# Replacements in an antibody Fv modeled against a RelE/ParE family toxin

Target, a type II toxin-antitoxin system RelE/ParE family toxin from Chloroflexota (possibly a single domain): MMLNERPEPVYEVKTASRRVERQLDKVDDEIYPKVAEAIESPADNPRPFGVKKLAGRVHRIRVGPYRIIYSIYDREKVVVIDKVDRRKERTHRQF

Starting antibody Fv: VH: QVQLVQSGAEVQKPGASVKVSCKASGYRFLHYYINWVRQATGQGLEWMGWMNPENGETGYAQKFQGRVTLTRNTSISTAYMELTSLRSEDTAVYYCATQRAIIRGIDAHLDYWGQGTLVTVSS VL: DIQLTQSPSSLSASVGDSVTITCRASQGIKNRLAWYQQRPGKVPEVLIYAASKLASGVPSRFSGSGSGTDFTLTISSLQPEDVATYYCQKAYSYPLTFGQGTRLEIK

Predicted structure:
């Protein structure tokens, strides 16, 4: 059944915890729209192009300097966002 | 053909309570949060709270904390808003509206709205 | 709480004109801003979400832009049916808040 030409979501998307919500709050404003789209897109297609399966139900997608880790529950039709974080800058090492 | 059909207008005295129903059809009830928003005559929109129909979880605006209760009956796809200790300033049109259950609070725009229920509080 | 201030509070324009309504948030809300149209005697309807995405069935003469604290709704080539009050809404985290509204009239 269609809602004003937008299909009803196939999967419900949830965050795993308030920690993930705080991670989303820290996403830079410039890239936030792309991060938000990447989090919303699993509702329609839980395995979009560019997703990497890590282990079991856990998957990763990258959006610029951010990675989004999420778990797919196909029977329940749920996706749980486990982590959203920015890749840390490398530290210089002494030899 | 998404529809949110609300119960009819109410007239109440100060101190009473009101319970407004919102019957959903044309979509999967458990896949959208139901929000409640009110509008006093000639005034703007005021958010009251949200309810997750899957598990009954709610969150309320601070102004209404302690006076509003949001519930649902999933077997008939119906959400309810109860407001207690009514005052004349609670006179308003009360709306239910859908929010996609993607991530609560990350994109909380309201897609579909009920027709509204006028609640009049007068002595 | 994050407050939204709309400007102008009201305006009057002619069919065919282009108008811009602004919404300013007291704190950053990313791009999580929605715009609603409420025609006289009708219920509110979503026009724009995520600052710039057009809701289904909304004419392309409506457009939105902005990020952070400053947002605009633009209506190009005004039509008689665009007589309405327009509200912005913070869709970023709870509590949800609305701007005070902008009333648009057509001459």
């Amino acid at each position: 059944m269609m809602l004003n030409e937008r299909p009803e979501p196939v999967y419900e998307v949830k965050t795993a915890s308030r920690r993930v919500e705080r991670q989303l709050d820290k996403v830079d404003d410039e890239i936030y729209p792309k991060v938000a789209e990447a989090i919303e897109s699993p509702a329609d297609n839980p395995r979009p192009f560019g997703v990497k399966k890590l282990a079991g139900r856990v998957h990763r997608i990258r959006v610029g300097p951010y990675r989004i880790i999420y778990s797919i529950y196909d029977r329940e039709k749920v996706v749980v966002i486990d982590k959203v974080d920015r890749r840390k800058e490398r530290t210089h090492r002494q030899f | 053909q998404v529809q949110l059909v609300q119960s009819g207008a109410e007239v109440q005295k100060p101190g009473a309570s009101v319970k407004v129903s919102c019957k959903a059809s044309g979509y999967r009830f458990l896949h959208y949060y139901i929000n409640w928003v009110r509008q006093a005559t000639g005034q703007g929109l005021e958010w009251m709270g949200w309810m997750n129909p899957e598990n009954g979880e709610t969150g309320y605006a601070q102004k209404f904390q302690g006076r509003v209760t949001l519930t649902r009956n999933t077997s008939i796809s119906t959400a309810y808003m109860e407001l207690t200790s009514l005052r004349s300033e609670d006179t308003a049109v009360y709306y239910c509206a859908t929010q996609r259950a993607i991530i609560r609070g990350i994109d909380a725009h309201l897609d579909y709205w009920g027709q509204g229920t006028l609640v009049t509080v007068s002595s | 709480d994050i407050q939204l201030t709309q400007s102008p509070s009201s305006l009057s324009a002619s069919v065919g004109d282009s108008v811009t309504i602004t919404c300013r948030a007291s704190q950053g809300i990313k791009n999580r801003l929605a715009w609603y149209q409420q025609r006289p005697g009708k219920v509110p309807e979503v026009l724009i979400y995520a600052a710039s995405k057009l809701a289904s069935g909304v004419p392309s003469r409506f457009s939105g832009s902005g990020s952070g604290t400053d947002f605009t709704l633009t209506i190009s080539s005004l039509q008689p049916e665009d007589v309405a009050t327009y509200y912005c809404q913070k869709a970023y985290s709870y509590p949800l808040t609305f701007g005070q509204g902008t009333r648009l009239e057509i001459k």

The site spans an N-terminal loop (N4 to Y11), the following strand (E12 to K14), and a largely helical surface from L24 to D44. It is mostly acidic, with basic residues at R6 and K14. Binder residues are marked HC (heavy chain) or LC (light chain) and numbered sequentially along each chain; unmarked residues belong to the target.

All complexes are modeled, and all binding outcomes are predictions drawn from them rather than measurements. Each mutant is compared with the parent sequence, the best design up to that point.

## HC G26Q/Y112F and LC K30I/S56Y

HC G26 has no steady contact, HC Y112 touches L3, and LC S56 touches N4 and E5. LC K30 forms a salt bridge with D29, hydrogen-bonds to the D25 and V27 backbones, and rests against D25 and Y32. With these replacements, the Fv is predicted to bind far worse. The mutant has no reliable modeled position. Isoleucine cannot supply lysine's polar bonds, a plausible but unisolated cause.

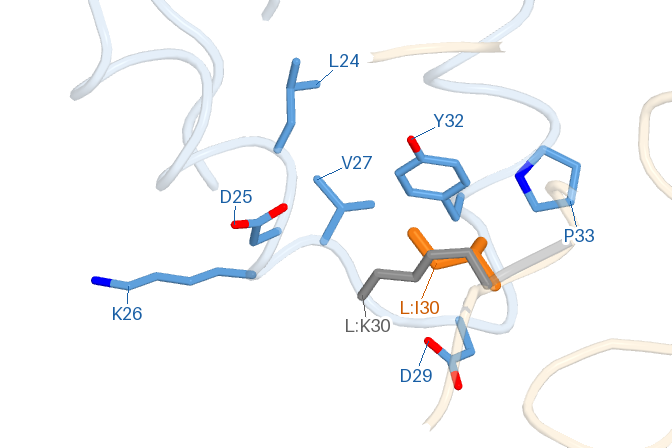
LC K30I, overlaid on the parent pose near D25, V27, D29 and Y32, with the old side chain gray, the new one orange and target residues blue. In every panel, a dashed line is a polar contact in that particular model; a bond that most other predictions lack is treated as absent in the text.

## HC R28T

HC R28, in CDR-H1, lies against E8, pairs with its charge, and hydrogen-bonds to it through the backbone; it also bonds to the P9 backbone. According to the model, threonine increases binding, and the mutant becomes the parent sequence. HC T28 keeps the backbone bond and adds a side-chain hydrogen bond to E8, while HC I102 gains contact with A43. A short hydroxyl may suit E8 better than a flexible, exposed salt bridge.

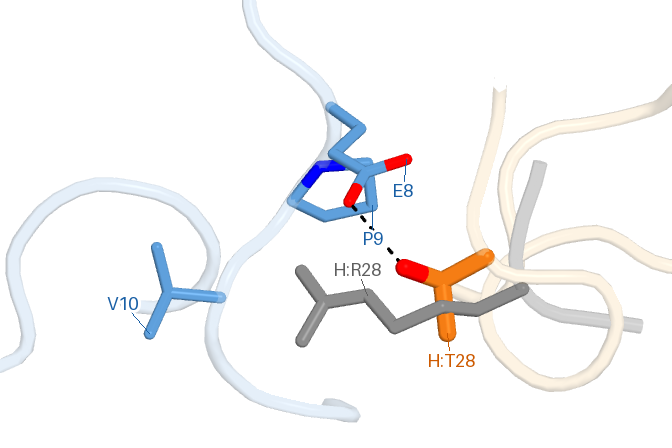
HC R28T beside E8, P9 and V10.

## HC I102V/I103A

In CDR-H3, HC I102 contacts V13, E40 and A43. HC I103 pairs with the V13 backbone and touches V13, K14, T15, I39 and I81. This mutant is predicted to bind more strongly, and both replacements are carried forward. HC V102 only grazes its neighbors, while HC A103 keeps the backbone pairing and K14 contact. HC N52 and HC A101 now reach E12, and HC I106 reaches I39. Less bulk may let the loop settle along the target strand.

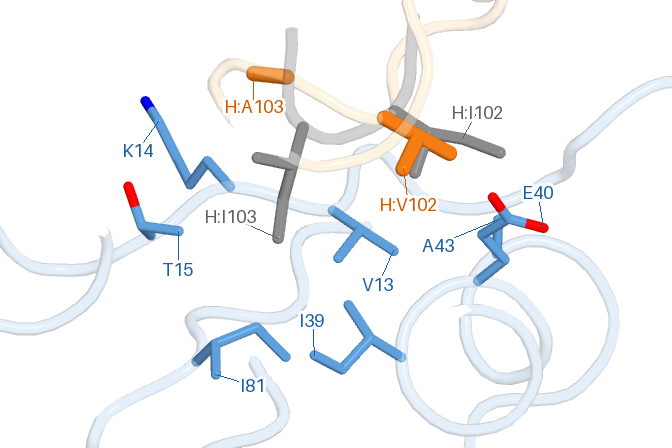
HC I102V/I103A near V13, K14, T15, I39, E40 and A43.

## HC R100K/A101L/A103F/I106L

HC R100 touches R6 and P9, bonds to the P7 backbone, and forms a salt bridge with D44. HC A101 and HC A103 pair with the V13 backbone, and HC I106 contacts I39 and E40. The predicted effect is unfavorable. HC F103 touches more of the target and HC L106 adds A36, but HC K100 holds no steady contact and HC L101 loses its backbone pairing. Added hydrophobic surface apparently does not repay the lost polar anchors.

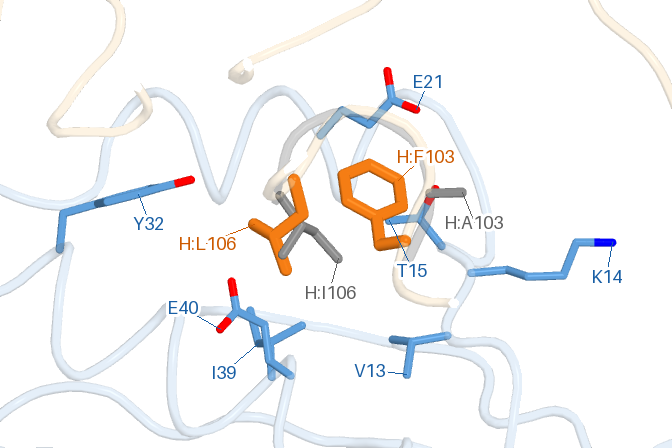
HC A103F/I106L near V13, K14, T15, E21, I39 and E40.

## HC N52D/E54N/N55D/D111E

In CDR-H2, HC N52 hydrogen-bonds to E12. The other three residues, including HC D111 in CDR-H3, lack steady contacts. If these replacements are made, the Fv is expected to bind better, so all four enter the parent sequence. HC D55 forms a salt bridge with K14, and the longer HC E111 reaches R6 for another. HC N54 grazes E12. The new charge pairs probably outweigh placing HC D52 near the like-charged E12.

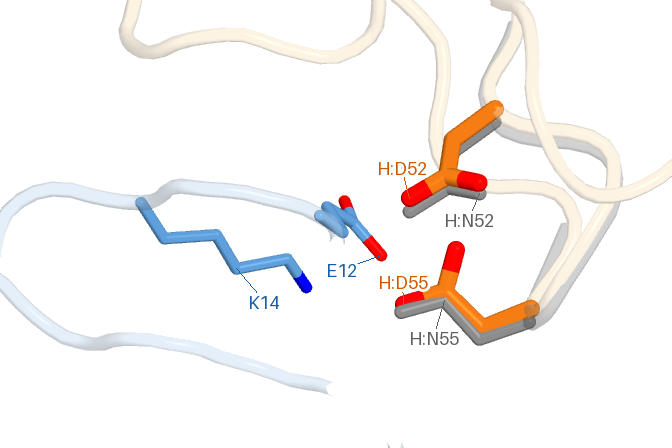
HC N52D/N55D beside E12 and K14.

## LC Y49H

LC Y49, a framework residue, lies against R6. In the model, histidine decreases binding. It scarcely reaches R6, and contacts of HC V102 with V13 and LC K30 with D29 lapse. Tyrosine's larger ring probably supports the arginine better.

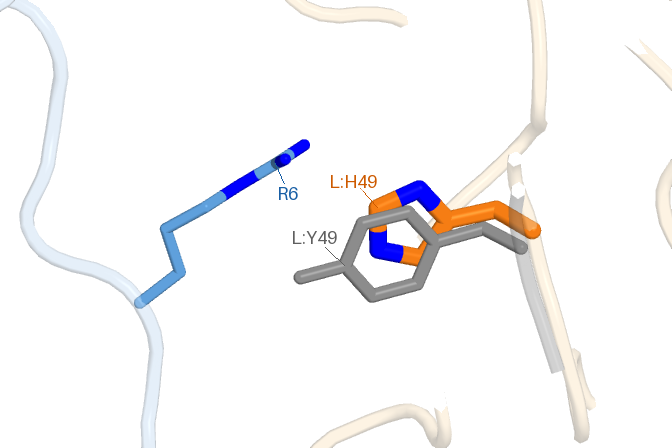
LC Y49H beside R6.

## HC I106L and LC Y92F

HC I106 touches A36, while LC Y92 hydrogen-bonds to D25 and rests on Y32. The mutant is computed to bind far less strongly than the parent sequence. HC L106 shifts to I39, and LC F92 keeps Y32 but cannot bond to D25. The missing hydroxyl is a likely cost, although the leucine may contribute.

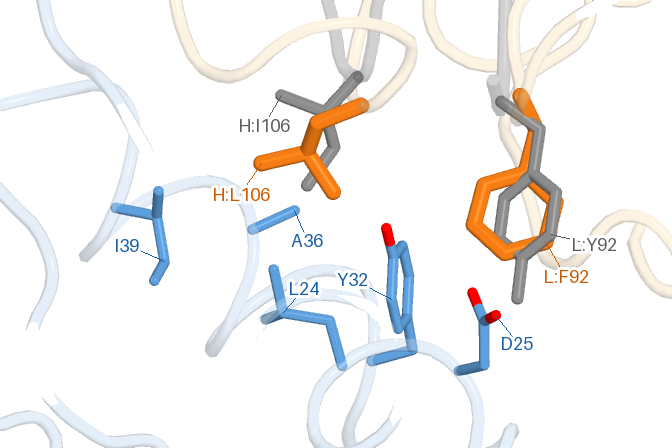
HC I106L and LC Y92F near D25, Y32, A36 and I39.

## LC S56G

LC S56, in CDR-L2, hydrogen-bonds to the E5 backbone. Glycine has essentially no predicted effect and is not adopted. It just brushes L3 and E5, suggesting that this peripheral bond contributes little.

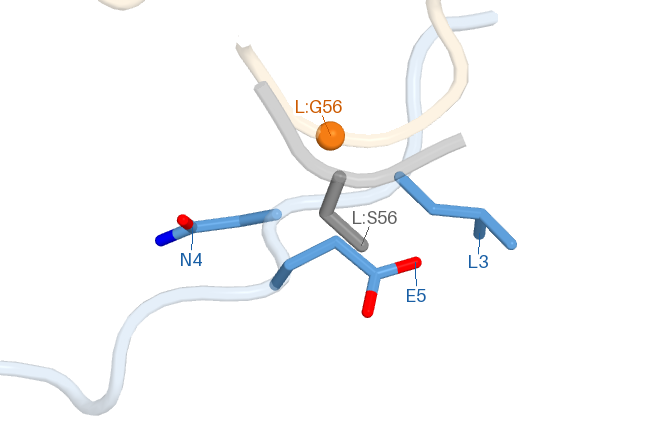
LC S56G near L3, N4 and E5.

## HC Y32R and LC N31F

HC Y32 lies against E8 and P9, and LC N31 against P33. With both replaced, the Fv is predicted to bind far worse. Its placement is too uncertain to assign contacts. Removing the aromatic ring from P9 or crowding P33 could be responsible.

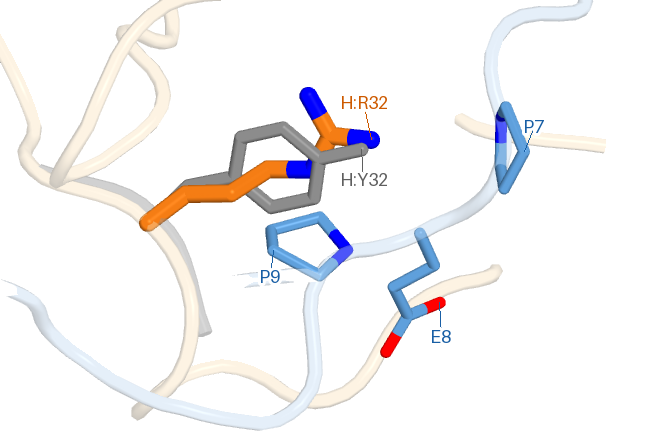
HC Y32R, overlaid on the parent pose near P7, E8 and P9.

## HC D52G

HC D52 sits close to the like-charged E12. According to the model, glycine leaves binding about the same, and the aspartate stays. HC G52 has no steady contact; elsewhere, HC H31 gains V10 while HC V102 loses V13 and LC K30 loosens against D29. Any repulsion from E12 therefore seems minor.

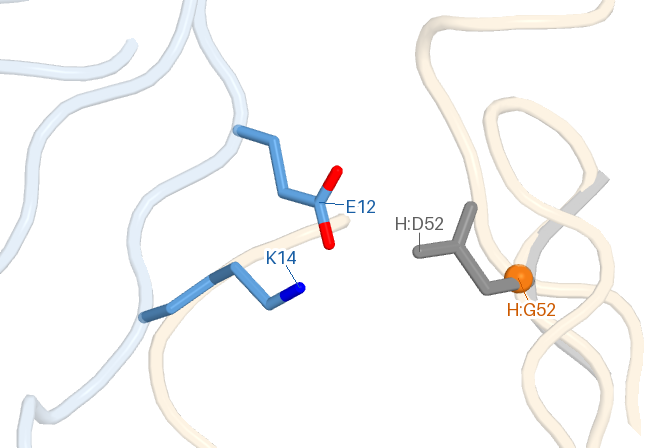
HC D52G near E12 and K14.

## HC Y32L/Y112D

HC Y32 contacts E8 and P9, and HC Y112 touches N4. This mutant is expected to bind far less strongly. Neither new side chain holds a contact, HC H31 loses its packing against E8, and HC R100 loses its bond to P7. HC D52 gains a salt bridge with K14, apparently too little compensation. One or both tyrosines may steady the grip on the N-terminal loop.

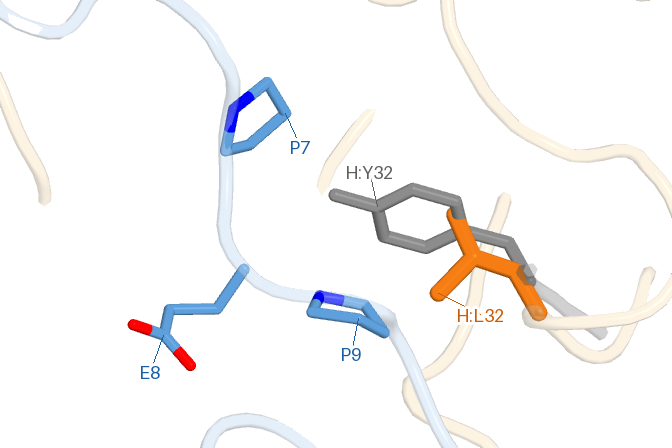
HC Y32L near P7, E8 and P9.

## HC T28R/V102I

HC T28 hydrogen-bonds to E8 through both backbone and side chain, and HC V102 touches V13 and E40. Restoring the starting residues is predicted to be strongly unfavorable. HC R28 lacks the side-chain bond, HC I102 contacts only E40, and the salt bridge from HC E111 to R6 disappears. Larger side chains may unseat neighboring contacts, consistent with the earlier results at these positions.

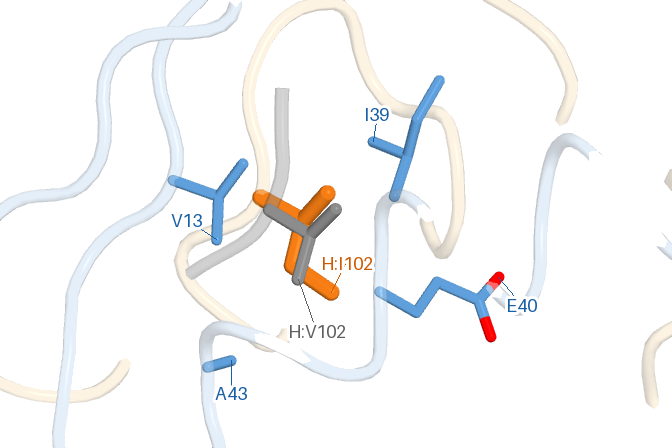
HC V102I near V13, I39, E40 and A43.

## HC D52G/D55E/H109F/Y112A

HC D52 lies near E12, HC D55 pairs with K14, HC H109 hydrogen-bonds to R6, and HC Y112 touches N4. If all four are replaced, modeled binding is far worse. No dependable binding arrangement emerges. Because HC D52G is tolerated alone, the cause probably involves the other three; phenylalanine, for instance, cannot reproduce histidine's hydrogen bond.

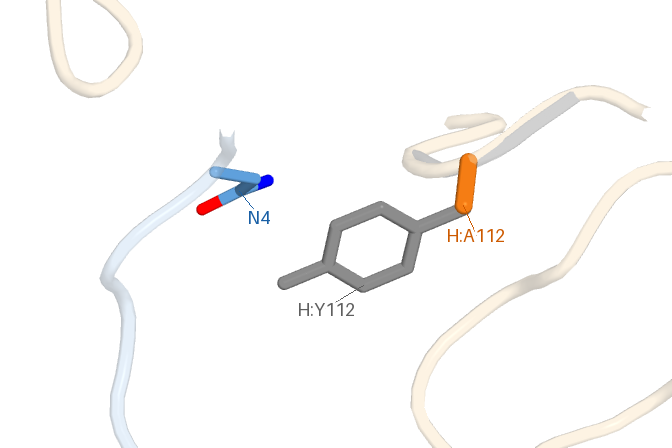
HC Y112A, overlaid on the parent pose beside N4.

## HC R104Q/I106L/D107Q and LC N31I

HC R104 touches E21, HC I106 touches A36, and LC N31 touches P33. HC D107 forms a salt bridge with R6 but lies against the like-charged E40. The model indicates decreased binding. HC Q107 trades its salt bridge for a hydrogen bond to E40, and HC Q104 hardly reaches E21. HC L106 adds E40 and LC I31 adds Y32, while LC R32 switches from E40 to D25 and LC Y49 leaves R6. A weaker hold on R6 may explain the decline.

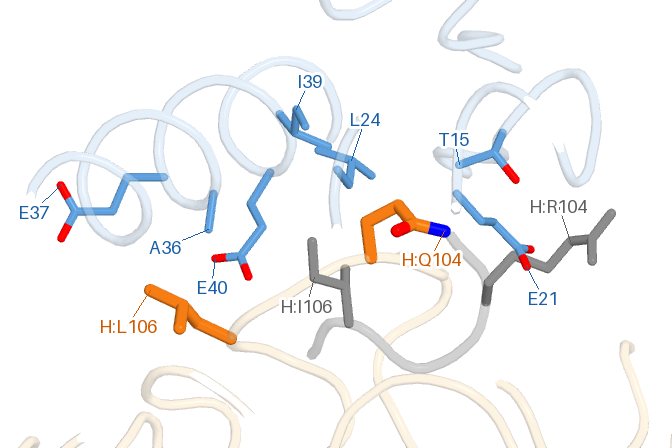
HC R104Q/I106L near E21, A36 and E40, with the parent overlaid on the mutant pose.

## HC H31R and LC S93G

HC H31 lies against E8 and P9, hydrogen-bonding to E8 and the P9 backbone. LC S93 has no steady contact. The mutant is predicted to bind more strongly and becomes the parent sequence. HC R31 extends along E8, P9 and V10 and bonds to the V10 backbone, while HC V102 gains P9 and A43. Arginine's reach and charge plausibly suit this acidic loop, though LC G93, still without contacts, could act indirectly.

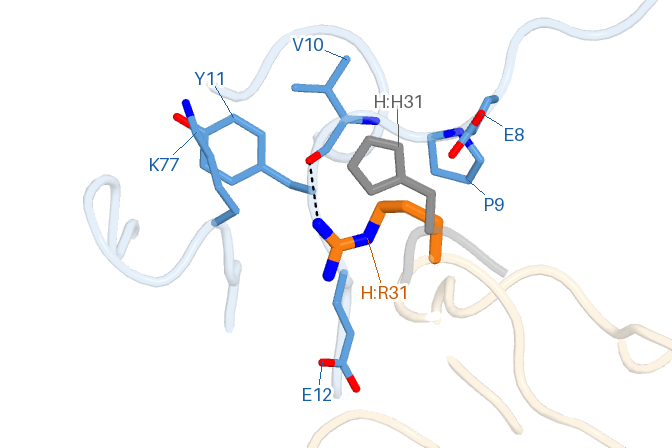
HC H31R along E8, P9 and V10.

## HC T28A/R31L and LC N31D/L54R

HC T28 bonds to E8, and HC R31 follows E8 to V10. LC N31 touches P33, and LC L54 grazes N4. The predicted effect is unfavorable. HC A28 loses its contacts, and HC L31 spreads from P9 to E12 without the V10 backbone bond. The LC positions keep their partners. The lost CDR-H1 hydrogen bonds are a likely cause, despite new bonds to E8 from HC Y32 and HC Y112.

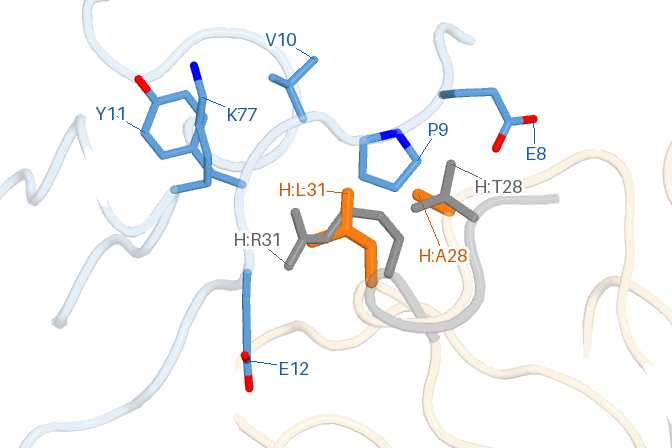
HC T28A/R31L near E8, P9, V10, Y11 and E12.

## Final design and the preferences of the site

The best design carries HC R28T/H31R/N52D/E54N/N55D/I102V/I103A/D111E and LC S93G. It is predicted to bind far better than the starting Fv, with a confidently modeled interface.

Final sequence: VH: QVQLVQSGAEVQKPGASVKVSCKASGYTFLRYYINWVRQATGQGLEWMGWMDPNDGETGYAQKFQGRVTLTRNTSISTAYMELTSLRSEDTAVYYCATQRAVARGIDAHLEYWGQGTLVTVSS VL: DIQLTQSPSSLSASVGDSVTITCRASQGIKNRLAWYQQRPGKVPEVLIYAASKLASGVPSRFSGSGSGTDFTLTISSLQPEDVATYYCQKAYGYPLTFGQGTRLEIK

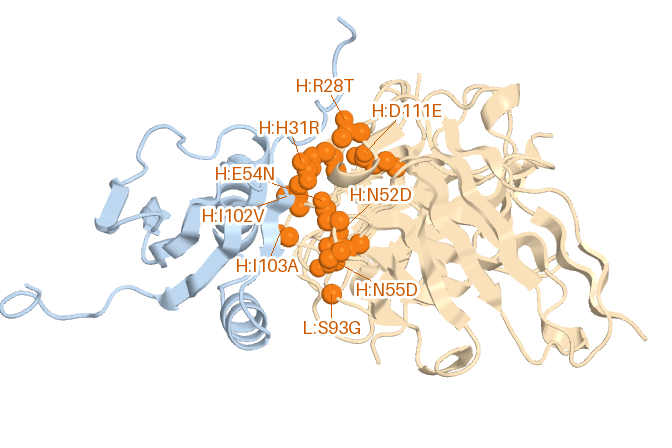
The final complex, with the target pale blue, the binder pale orange and side chains that differ from the start as orange spheres.

Along E8 to V10, the predictions favor a short hydroxyl at HC T28, a long hydrogen-bond donor at HC R31, and an aromatic ring at HC Y32. They favor small residues at HC 101 to 103, where CDR-H3 pairs with the V13 backbone, with HC R100 anchored to P7 and D44 and HC I106 against L24 and I39.

The basic target residues are best met by acids: HC D55 for K14 and HC E111 for R6, which HC H109 and LC Y49 also hold. On the helical surface, the favored partners are LC K30 for D29, LC R32 for E40, and the LC Y92 hydroxyl for D25. HC 52 and LC 56 each tolerate glycine.

The predictions disfavor enlarging the CDR-H3 tip and exchanging polar anchors for hydrophobic contact. Every mutant that replaces HC Y32, HC I106, HC Y112 or LC N31 also fares worse, although none of these positions is tested alone.